Biochemist: A lone histidine sits in the helical site on this target, a four helix bundle sensory module for signal transduction from Bacillaceae.

The target reads: MKQNRKRKWIIIAILLLLANTYFYPYSNLSLNKSYSYNADNVMVRGYVKELRDFKKVYKNDLKENVFSEDITSRVDYLLLMSEQEWLVKEEASKMKPSYLYSLYEDMKILKESLMELESEKNFSQETESYLTYAIIRCKSIQKQILYILNSKNDSRYDLQTLYHNLQVGFMGFFGIFTSYYEAAKREKLN

The starting 64-residue minibinder reads: ERFNPKAQSIELNGYVYLIIPEYDPDGDIKNAFLFVRHKKSIGRKQYTLKTIEEALEKIEELQR

Predicted structure:
Amino acid sequence: MKQNRKRKWIIIAILLLLANTYFYPYSNLSLNKSYSYNADNVMVRGYVKELRDFKKVYKNDLKENVFSEDITSRVDYLLLMSEQEWLVKEEASKMKPSYLYSLYEDMKILKESLMELESEKNFSQETESYLTYAIIRCKSIQKQILYILNSKNDSRYDLQTLYHNLQVGFMGFFGIFTSYYEAAKREKLN
Amino acid sequence: ERFNPKAQSIELNGYVYLIIPEYDPDGDIKNAFLFVRHKKSIGRKQYTLKTIEEALEKIEELQR
Repeated sequence: MKQNRKRKWIIIAILLLLANTYFYPYSNLSLNKSYSYNADNVMVRGYVKELRDFKKVYKNDLKENVFSEDITSRVDYLLLMSEQEWLVKEEASKMKPSYLYSLYEDMKILKESLMELESEKNFSQETESYLTYAIIRCKSIQKQILYILNSKNDSRYDLQTLYHNLQVGFMGFFGIFTSYYEAAKREKLN
Repeated sequence: ERFNPKAQSIELNGYVYLIIPEYDPDGDIKNAFLFVRHKKSIGRKQYTLKTIEEALEKIEELQR
């Protein structure tokens, strides 16, 4: 009698824990702290096409030695950040806070690298404005990541919105950088 | 799943237009981004608009 009641309450507690894990993936009560993010496929396909087109141009520019290694090493690192699996995948991606911490640090390194580039090179006003805006976008992305990390009470529906907006941030960053790249290339070849 | 308008891709006269909503925490549209790129070039322009309708109107303006 008491044994069956205790078993019933244990089962109820497990079910509540599973429900909390599903609806509040990043809460302290979540068993695995993992959110399954499913991106807008029109957005993904558009972004992947832009990536593919840029990489084709960049590969040719590498063959022709258009830029020095200090520029190309920064472009390579930027492409690594721009080609994160969850940004280019049409299927769901598992997103964990540990990955976001790592991504925050990578974006900080990229931001500092671009700031160094801005201080070391003498670009035209137009080209420098693209680089400055790319740096601002890195800062904004860092803030978006921290917002996700600092809120344990976000529902799965809130996380869908936050990750969508973060993905938009990365797409905007990539676009600004390709505009910088094209402008810098025109200056170099001029 | 929360209702959110989906991104749209429009190809017109050699240009690709990508309209991407940005949402506030309540799931309402905060901004509509319009990315404009020529098919044969890299680099793009970005416009920040308030609604998807404004983004569609901007496309008409750019096509003139």

Structural biologist: That is target His164, which hydrogen-bonds to the backbone of binder Pro21. Every structure and outcome here comes from prediction, with no measured affinity behind it.

Biochemist: Binder loop residue Phe3 has no steady target contact. Is the binder improved by p.Phe3Glu?

Structural biologist: It appears not; predicted binding hardly changes. Glutamate finds no partner either.

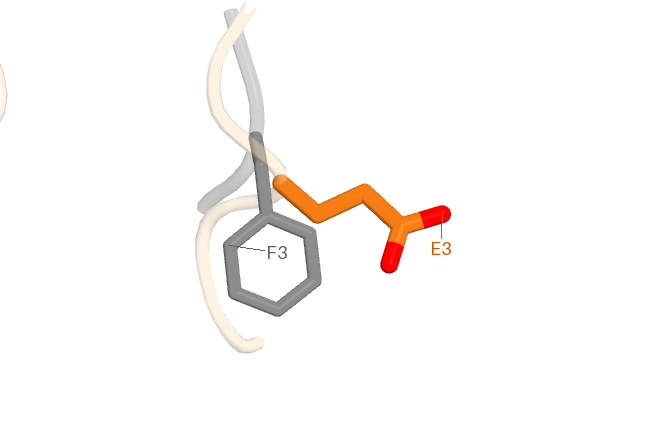
Binder edit p.Phe3Glu, old side chain gray and new orange, with no target residue (otherwise blue) close enough to draw. Throughout, dashed lines are the polar contacts of just the one model drawn; the text follows the consensus of the predictions, so the two can differ.

Biochemist: Binder loop residue Ala7 touches target Val42 and Met43, and its backbone bonds to Asp40. Which binds more tightly, p.Ala7Met or the incumbent, our best design so far?

Structural biologist: The incumbent is predicted to. The mutant cannot be placed reliably; perhaps methionine is too bulky here.

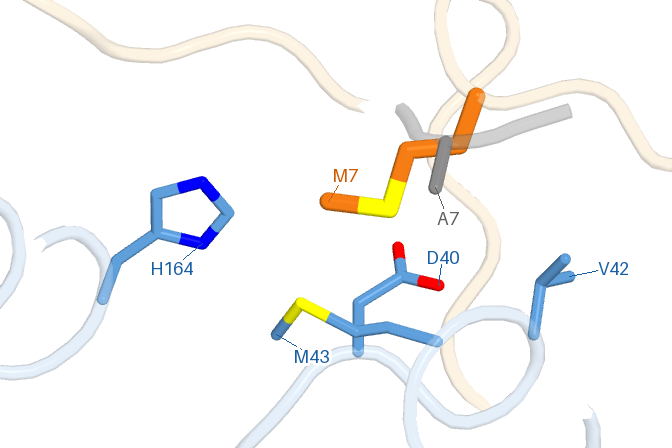
Edit p.Ala7Met with target Asp40, Val42, Met43 and His164.

Biochemist: Val16, on the binder's second strand, lacks a steady contact. If built, would p.Val16Tyr beat the incumbent?

Structural biologist: Most likely, by prediction, and it becomes the incumbent. Tyrosine rests against target Lys49, while binder Leu18 gains contact with target Gly46. The ring probably spans a gap that valine cannot.

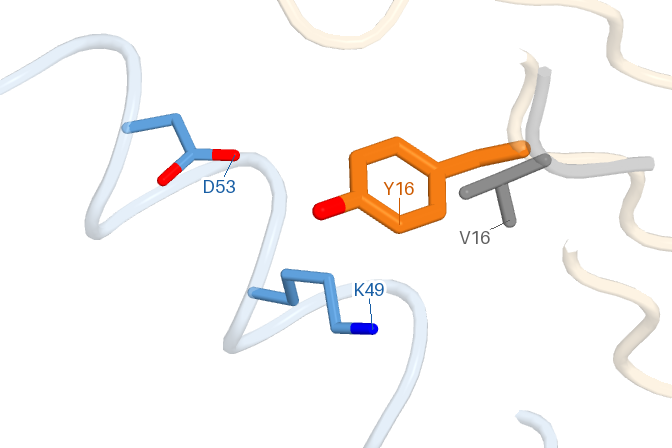
Edit p.Val16Tyr with target Lys49 and Asp53.

Biochemist: Does p.Tyr16Asn, replacing that ring against target Lys49, improve the binder?

Structural biologist: It appears not; predicted binding worsens, so Tyr16 stays. The contacts with target Lys49 and Gly46 vanish, again suggesting that reach matters.

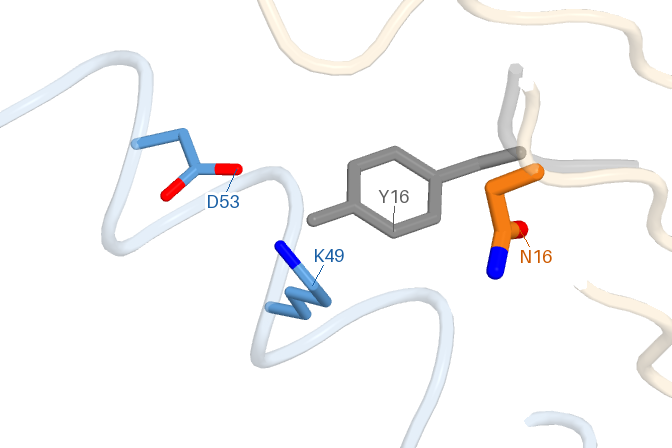
Edit p.Tyr16Asn with target Lys49 and Asp53.

Biochemist: Binder loop residue Lys6 leans on target Asp40. Which binds more tightly, p.Lys6Arg or the incumbent?

Structural biologist: Neither; they are modelled as equivalent. Arginine forms a salt bridge with Asp40 without evident benefit, and lysine stays.

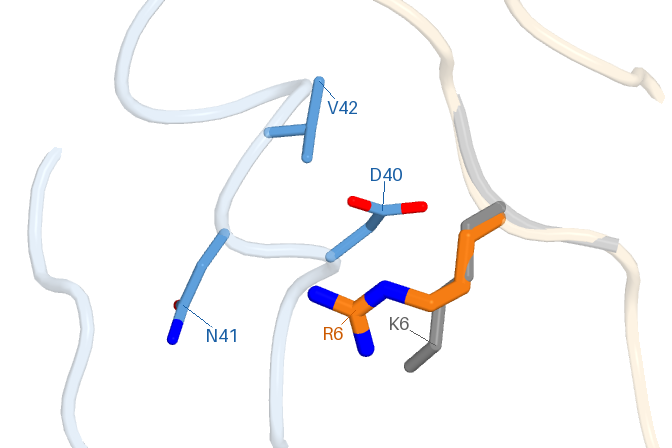
Edit p.Lys6Arg with target Asp40, Asn41 and Val42.

Biochemist: Binder loop residue Ile42 nestles against target Phe54, Val57, Tyr181 and Glu182, with backbone bonds to Thr178 and Glu182. Would p.Ile42Ser beat the incumbent?

Structural biologist: Probably not; it is expected to fall short. Serine keeps only Val57 and the Thr178 bond, and seems too small and polar for this largely hydrophobic patch.

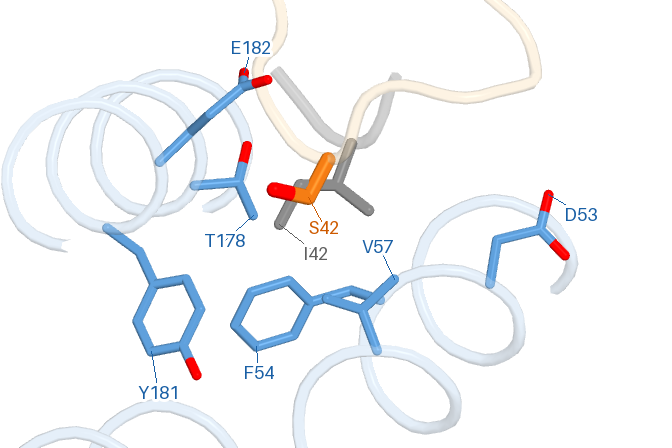
Edit p.Ile42Ser with target Phe54, Val57, Thr178, Tyr181 and Glu182.

Biochemist: Glu22, on the binder's second strand, grazes target Asn165. Is p.Glu22Ala an improvement?

Structural biologist: Apparently not; computed binding weakens. Alanine grazes Asn165 too, so the contacts leave this loss unexplained.

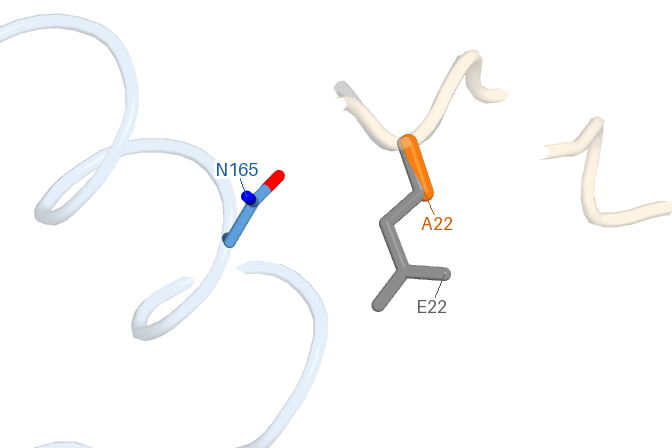
Edit p.Glu22Ala with target Asn165.

Biochemist: Binder loop residue Arg2 lies against target Tyr157, hydrogen-bonding to its backbone and to Thr161. Between p.Arg2Lys and the incumbent, which holds more tightly?

Structural biologist: Neither, in the predictions. Lysine keeps no steady contact, which suggests those bonds contribute little.

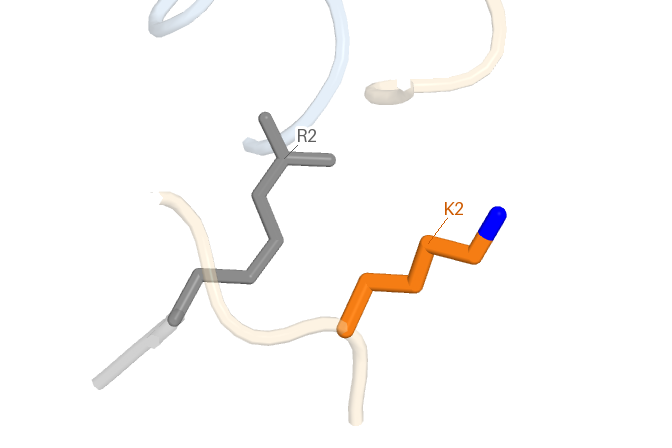
Edit p.Arg2Lys, with the old binder laid onto the new pose and no target residue close enough to draw.

Biochemist: Binder loop residue Arg44 touches target Gly175 and Glu50, forming a salt bridge with the latter. It also bonds to the backbone of target Met171, and its own backbone bonds to Ser179. Would p.Arg44Ile outdo the incumbent?

Structural biologist: Most likely, by a large predicted margin, and the edit is kept. Isoleucine fits against target Glu50, Phe174 and Gly175, with backbone bonds to Thr178 and Ser179. Glycine leaves room on a helix face, and a compact hydrophobic group may fill it better than a long charged one.

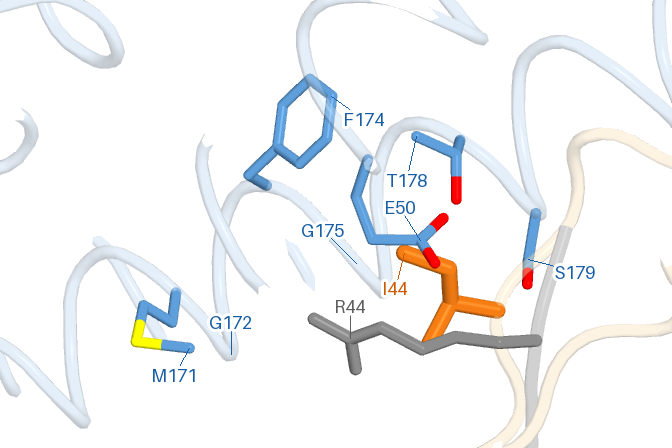
Edit p.Arg44Ile with target Glu50, Met171, Phe174, Gly175, Thr178 and Ser179.

Biochemist: The backbone of neighbouring binder Gly43 bonds to target Glu182. Does p.Gly43Ala help?

Structural biologist: It appears not; predicted binding is level, so glycine stays. Alanine touches target Ser179 and Glu182, and its methyl seems merely tolerated.

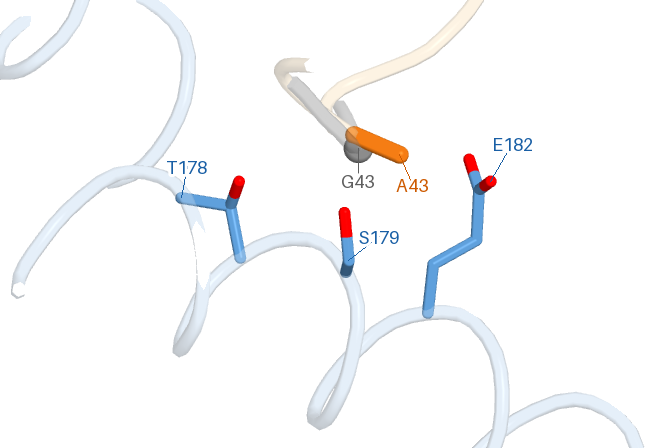
Edit p.Gly43Ala with target Thr178, Ser179 and Glu182.

Biochemist: Ile20, on the binder's second strand, contacts target Met43 and Met171. Which binds more tightly, p.Ile20Phe or the incumbent?

Structural biologist: The mutant is predicted to, and it takes over. Phenylalanine keeps both methionines and also reaches target Val168, probably covering this nonpolar surface more fully.

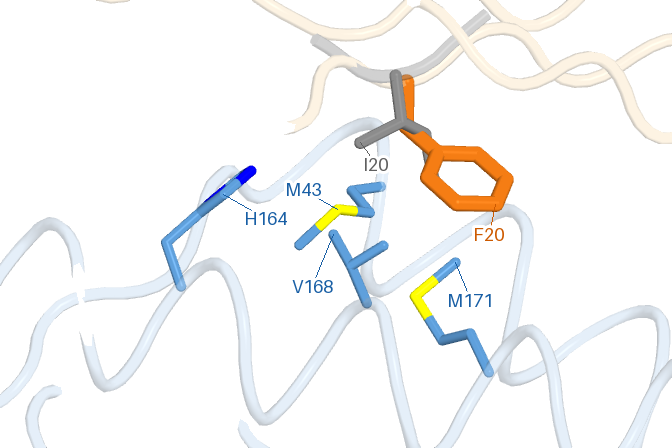
Edit p.Ile20Phe with target Met43, His164, Val168 and Met171.

Biochemist: Ser9, on the binder's first strand, just brushes target Val42. If built, would p.Ser9Asn come out ahead?

Structural biologist: Probably not; they are expected to be even. Asparagine hydrogen-bonds to the Val42 backbone, perhaps only replacing a bond to water.

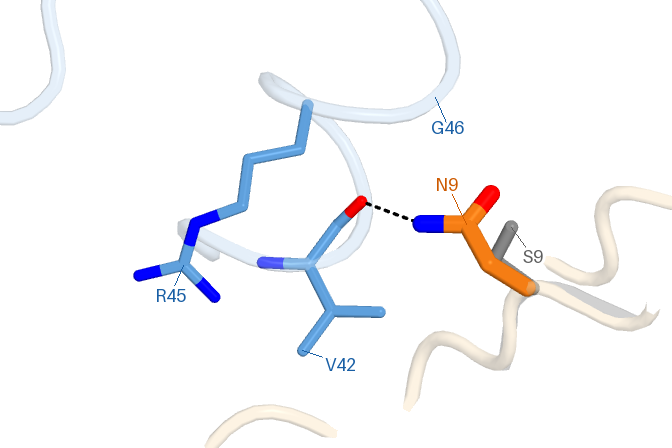
Edit p.Ser9Asn with target Val42, Arg45 and Gly46.

Biochemist: Binder loop residue Pro25 scarcely reaches target Asp158. Is the binder improved by p.Pro25Leu?

Structural biologist: Seemingly not; modelled binding is about the same. Leucine meets target Thr161 and Leu162, but the added contact brings no clear gain.

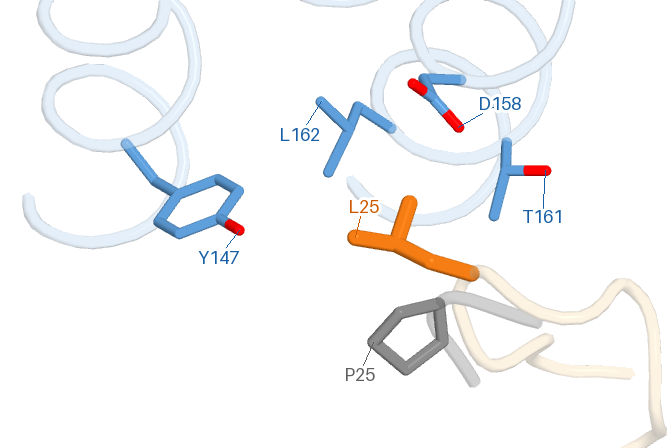
Edit p.Pro25Leu with target Tyr147, Asp158, Thr161 and Leu162.

Biochemist: Binder loop residue Asn4 has no lasting target partner. Compare p.Asn4Lys with the incumbent: which binds better?

Structural biologist: Neither; the predictions look equivalent. Lysine also fails to engage the target.

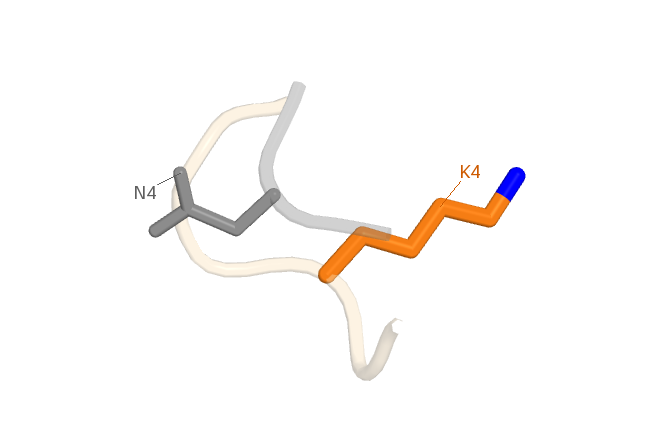
Edit p.Asn4Lys, with the old binder laid onto the new pose and no target residue close enough to draw.

Biochemist: Binder Ile42 still sits against target Phe54, Val57, Tyr181 and Glu182. Would p.Ile42Asn beat the incumbent?

Structural biologist: Probably not; it is predicted to bind more weakly. Only the Val57 contact survives. Asparagine is closer to isoleucine in size than serine is, so hydrophobic character likely matters.

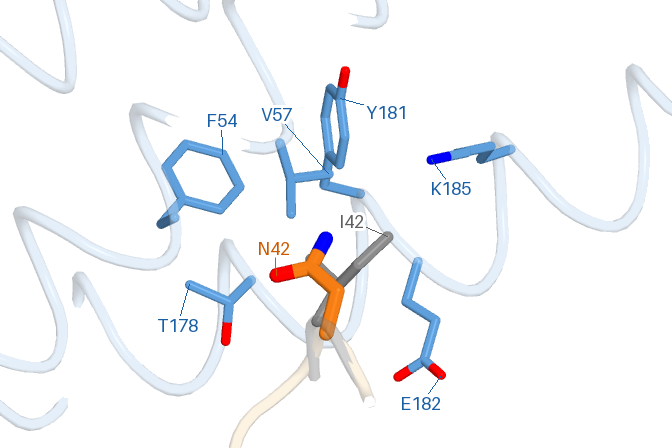
Edit p.Ile42Asn with target Phe54, Val57, Tyr181 and Glu182.

Biochemist: Binder Ile44 touches target Glu50, Phe174 and Gly175. Does the reversal p.Ile44Arg improve things?

Structural biologist: It appears not; predicted binding worsens sharply, and Ile44 stays. Arginine regains its Glu50 salt bridge but loses Phe174 and the Thr178 bond, while binder Arg37 loses its own bridge to target Glu50. The two arginines may compete.

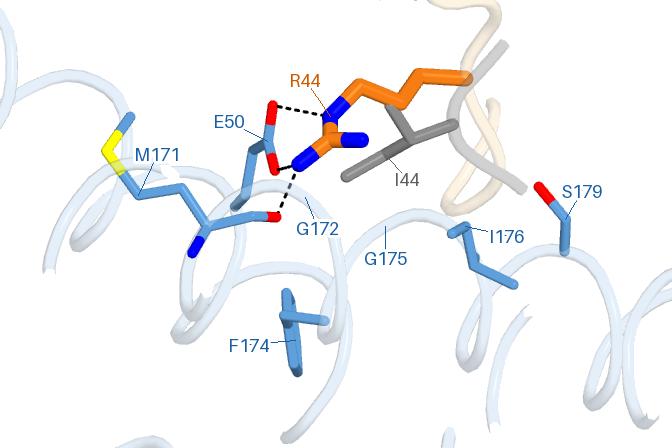
Edit p.Ile44Arg with target Glu50, Met171, Phe174, Gly175 and Ser179.

Biochemist: Binder loop residue Ser41 skims target Glu182. Which is the tighter binder, p.Ser41Asp or the incumbent?

Structural biologist: Neither, as computed. Aspartate puts a negative charge near Glu182, but water may screen the repulsion.

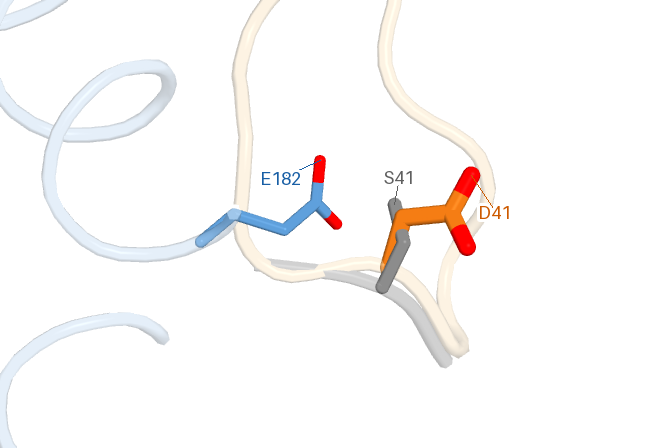
Edit p.Ser41Asp with target Glu182.

Biochemist: Arg37, on the binder's third strand, forms salt bridges with target Glu50 and Asp53, close to the positive Lys49. If built, would p.Arg37Tyr surpass the incumbent?

Structural biologist: Probably not; it is predicted to fall far short. No dependable bound arrangement emerges, plausibly because neutral tyrosine cannot replace those salt bridges.

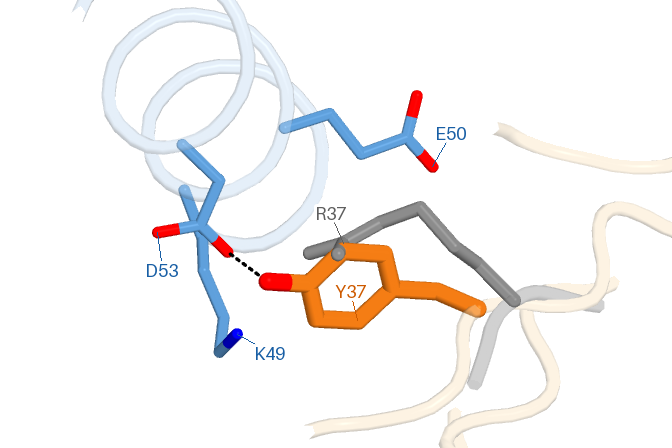
Edit p.Arg37Tyr with target Lys49, Glu50 and Asp53.

Biochemist: Which design is best overall?

Structural biologist: The one carrying just p.Val16Tyr, p.Ile20Phe and p.Arg44Ile. It is predicted to bind far better than the start, with a confidently modelled interface.

Its sequence is: ERFNPKAQSIELNGYYYLIFPEYDPDGDIKNAFLFVRHKKSIGIKQYTLKTIEEALEKIEELQR

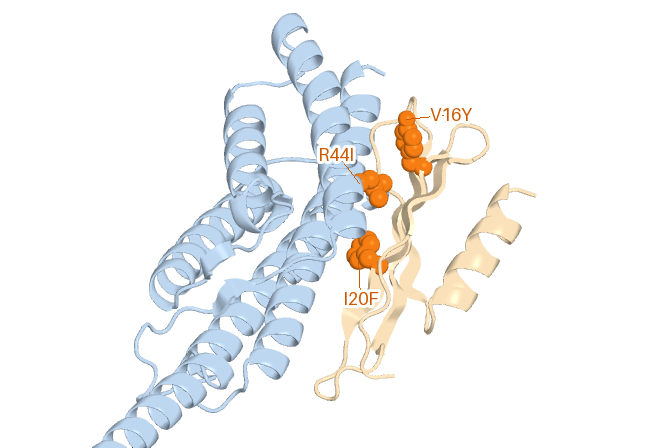
The final complex, target pale blue and binder pale orange, with the side chains changed by p.Val16Tyr, p.Ile20Phe and p.Arg44Ile as orange spheres.

Biochemist: So what does this target want from a binder?

Structural biologist: The predictions favor branched hydrophobic side chains in the binder's loop: Ile42 against target Phe54, Val57 and Tyr181, and Ile44 over target Phe174 and Gly175. On the binder's strands they favor aromatic rings, with Phe20 across target Met43, Val168 and Met171 and Tyr16 along target Lys49, plus a positive Arg37 facing target Glu50 and Asp53.

They also favor keeping the binder's small Ala7 and, for unclear reasons, Glu22. The choices to avoid in the binder are small polar residues at 42, arginine at 44, short side chains at 16, tyrosine at 37 and methionine at 7. Extra contacts from binder positions 6, 9, 25 and 43 bring no clear predicted gain.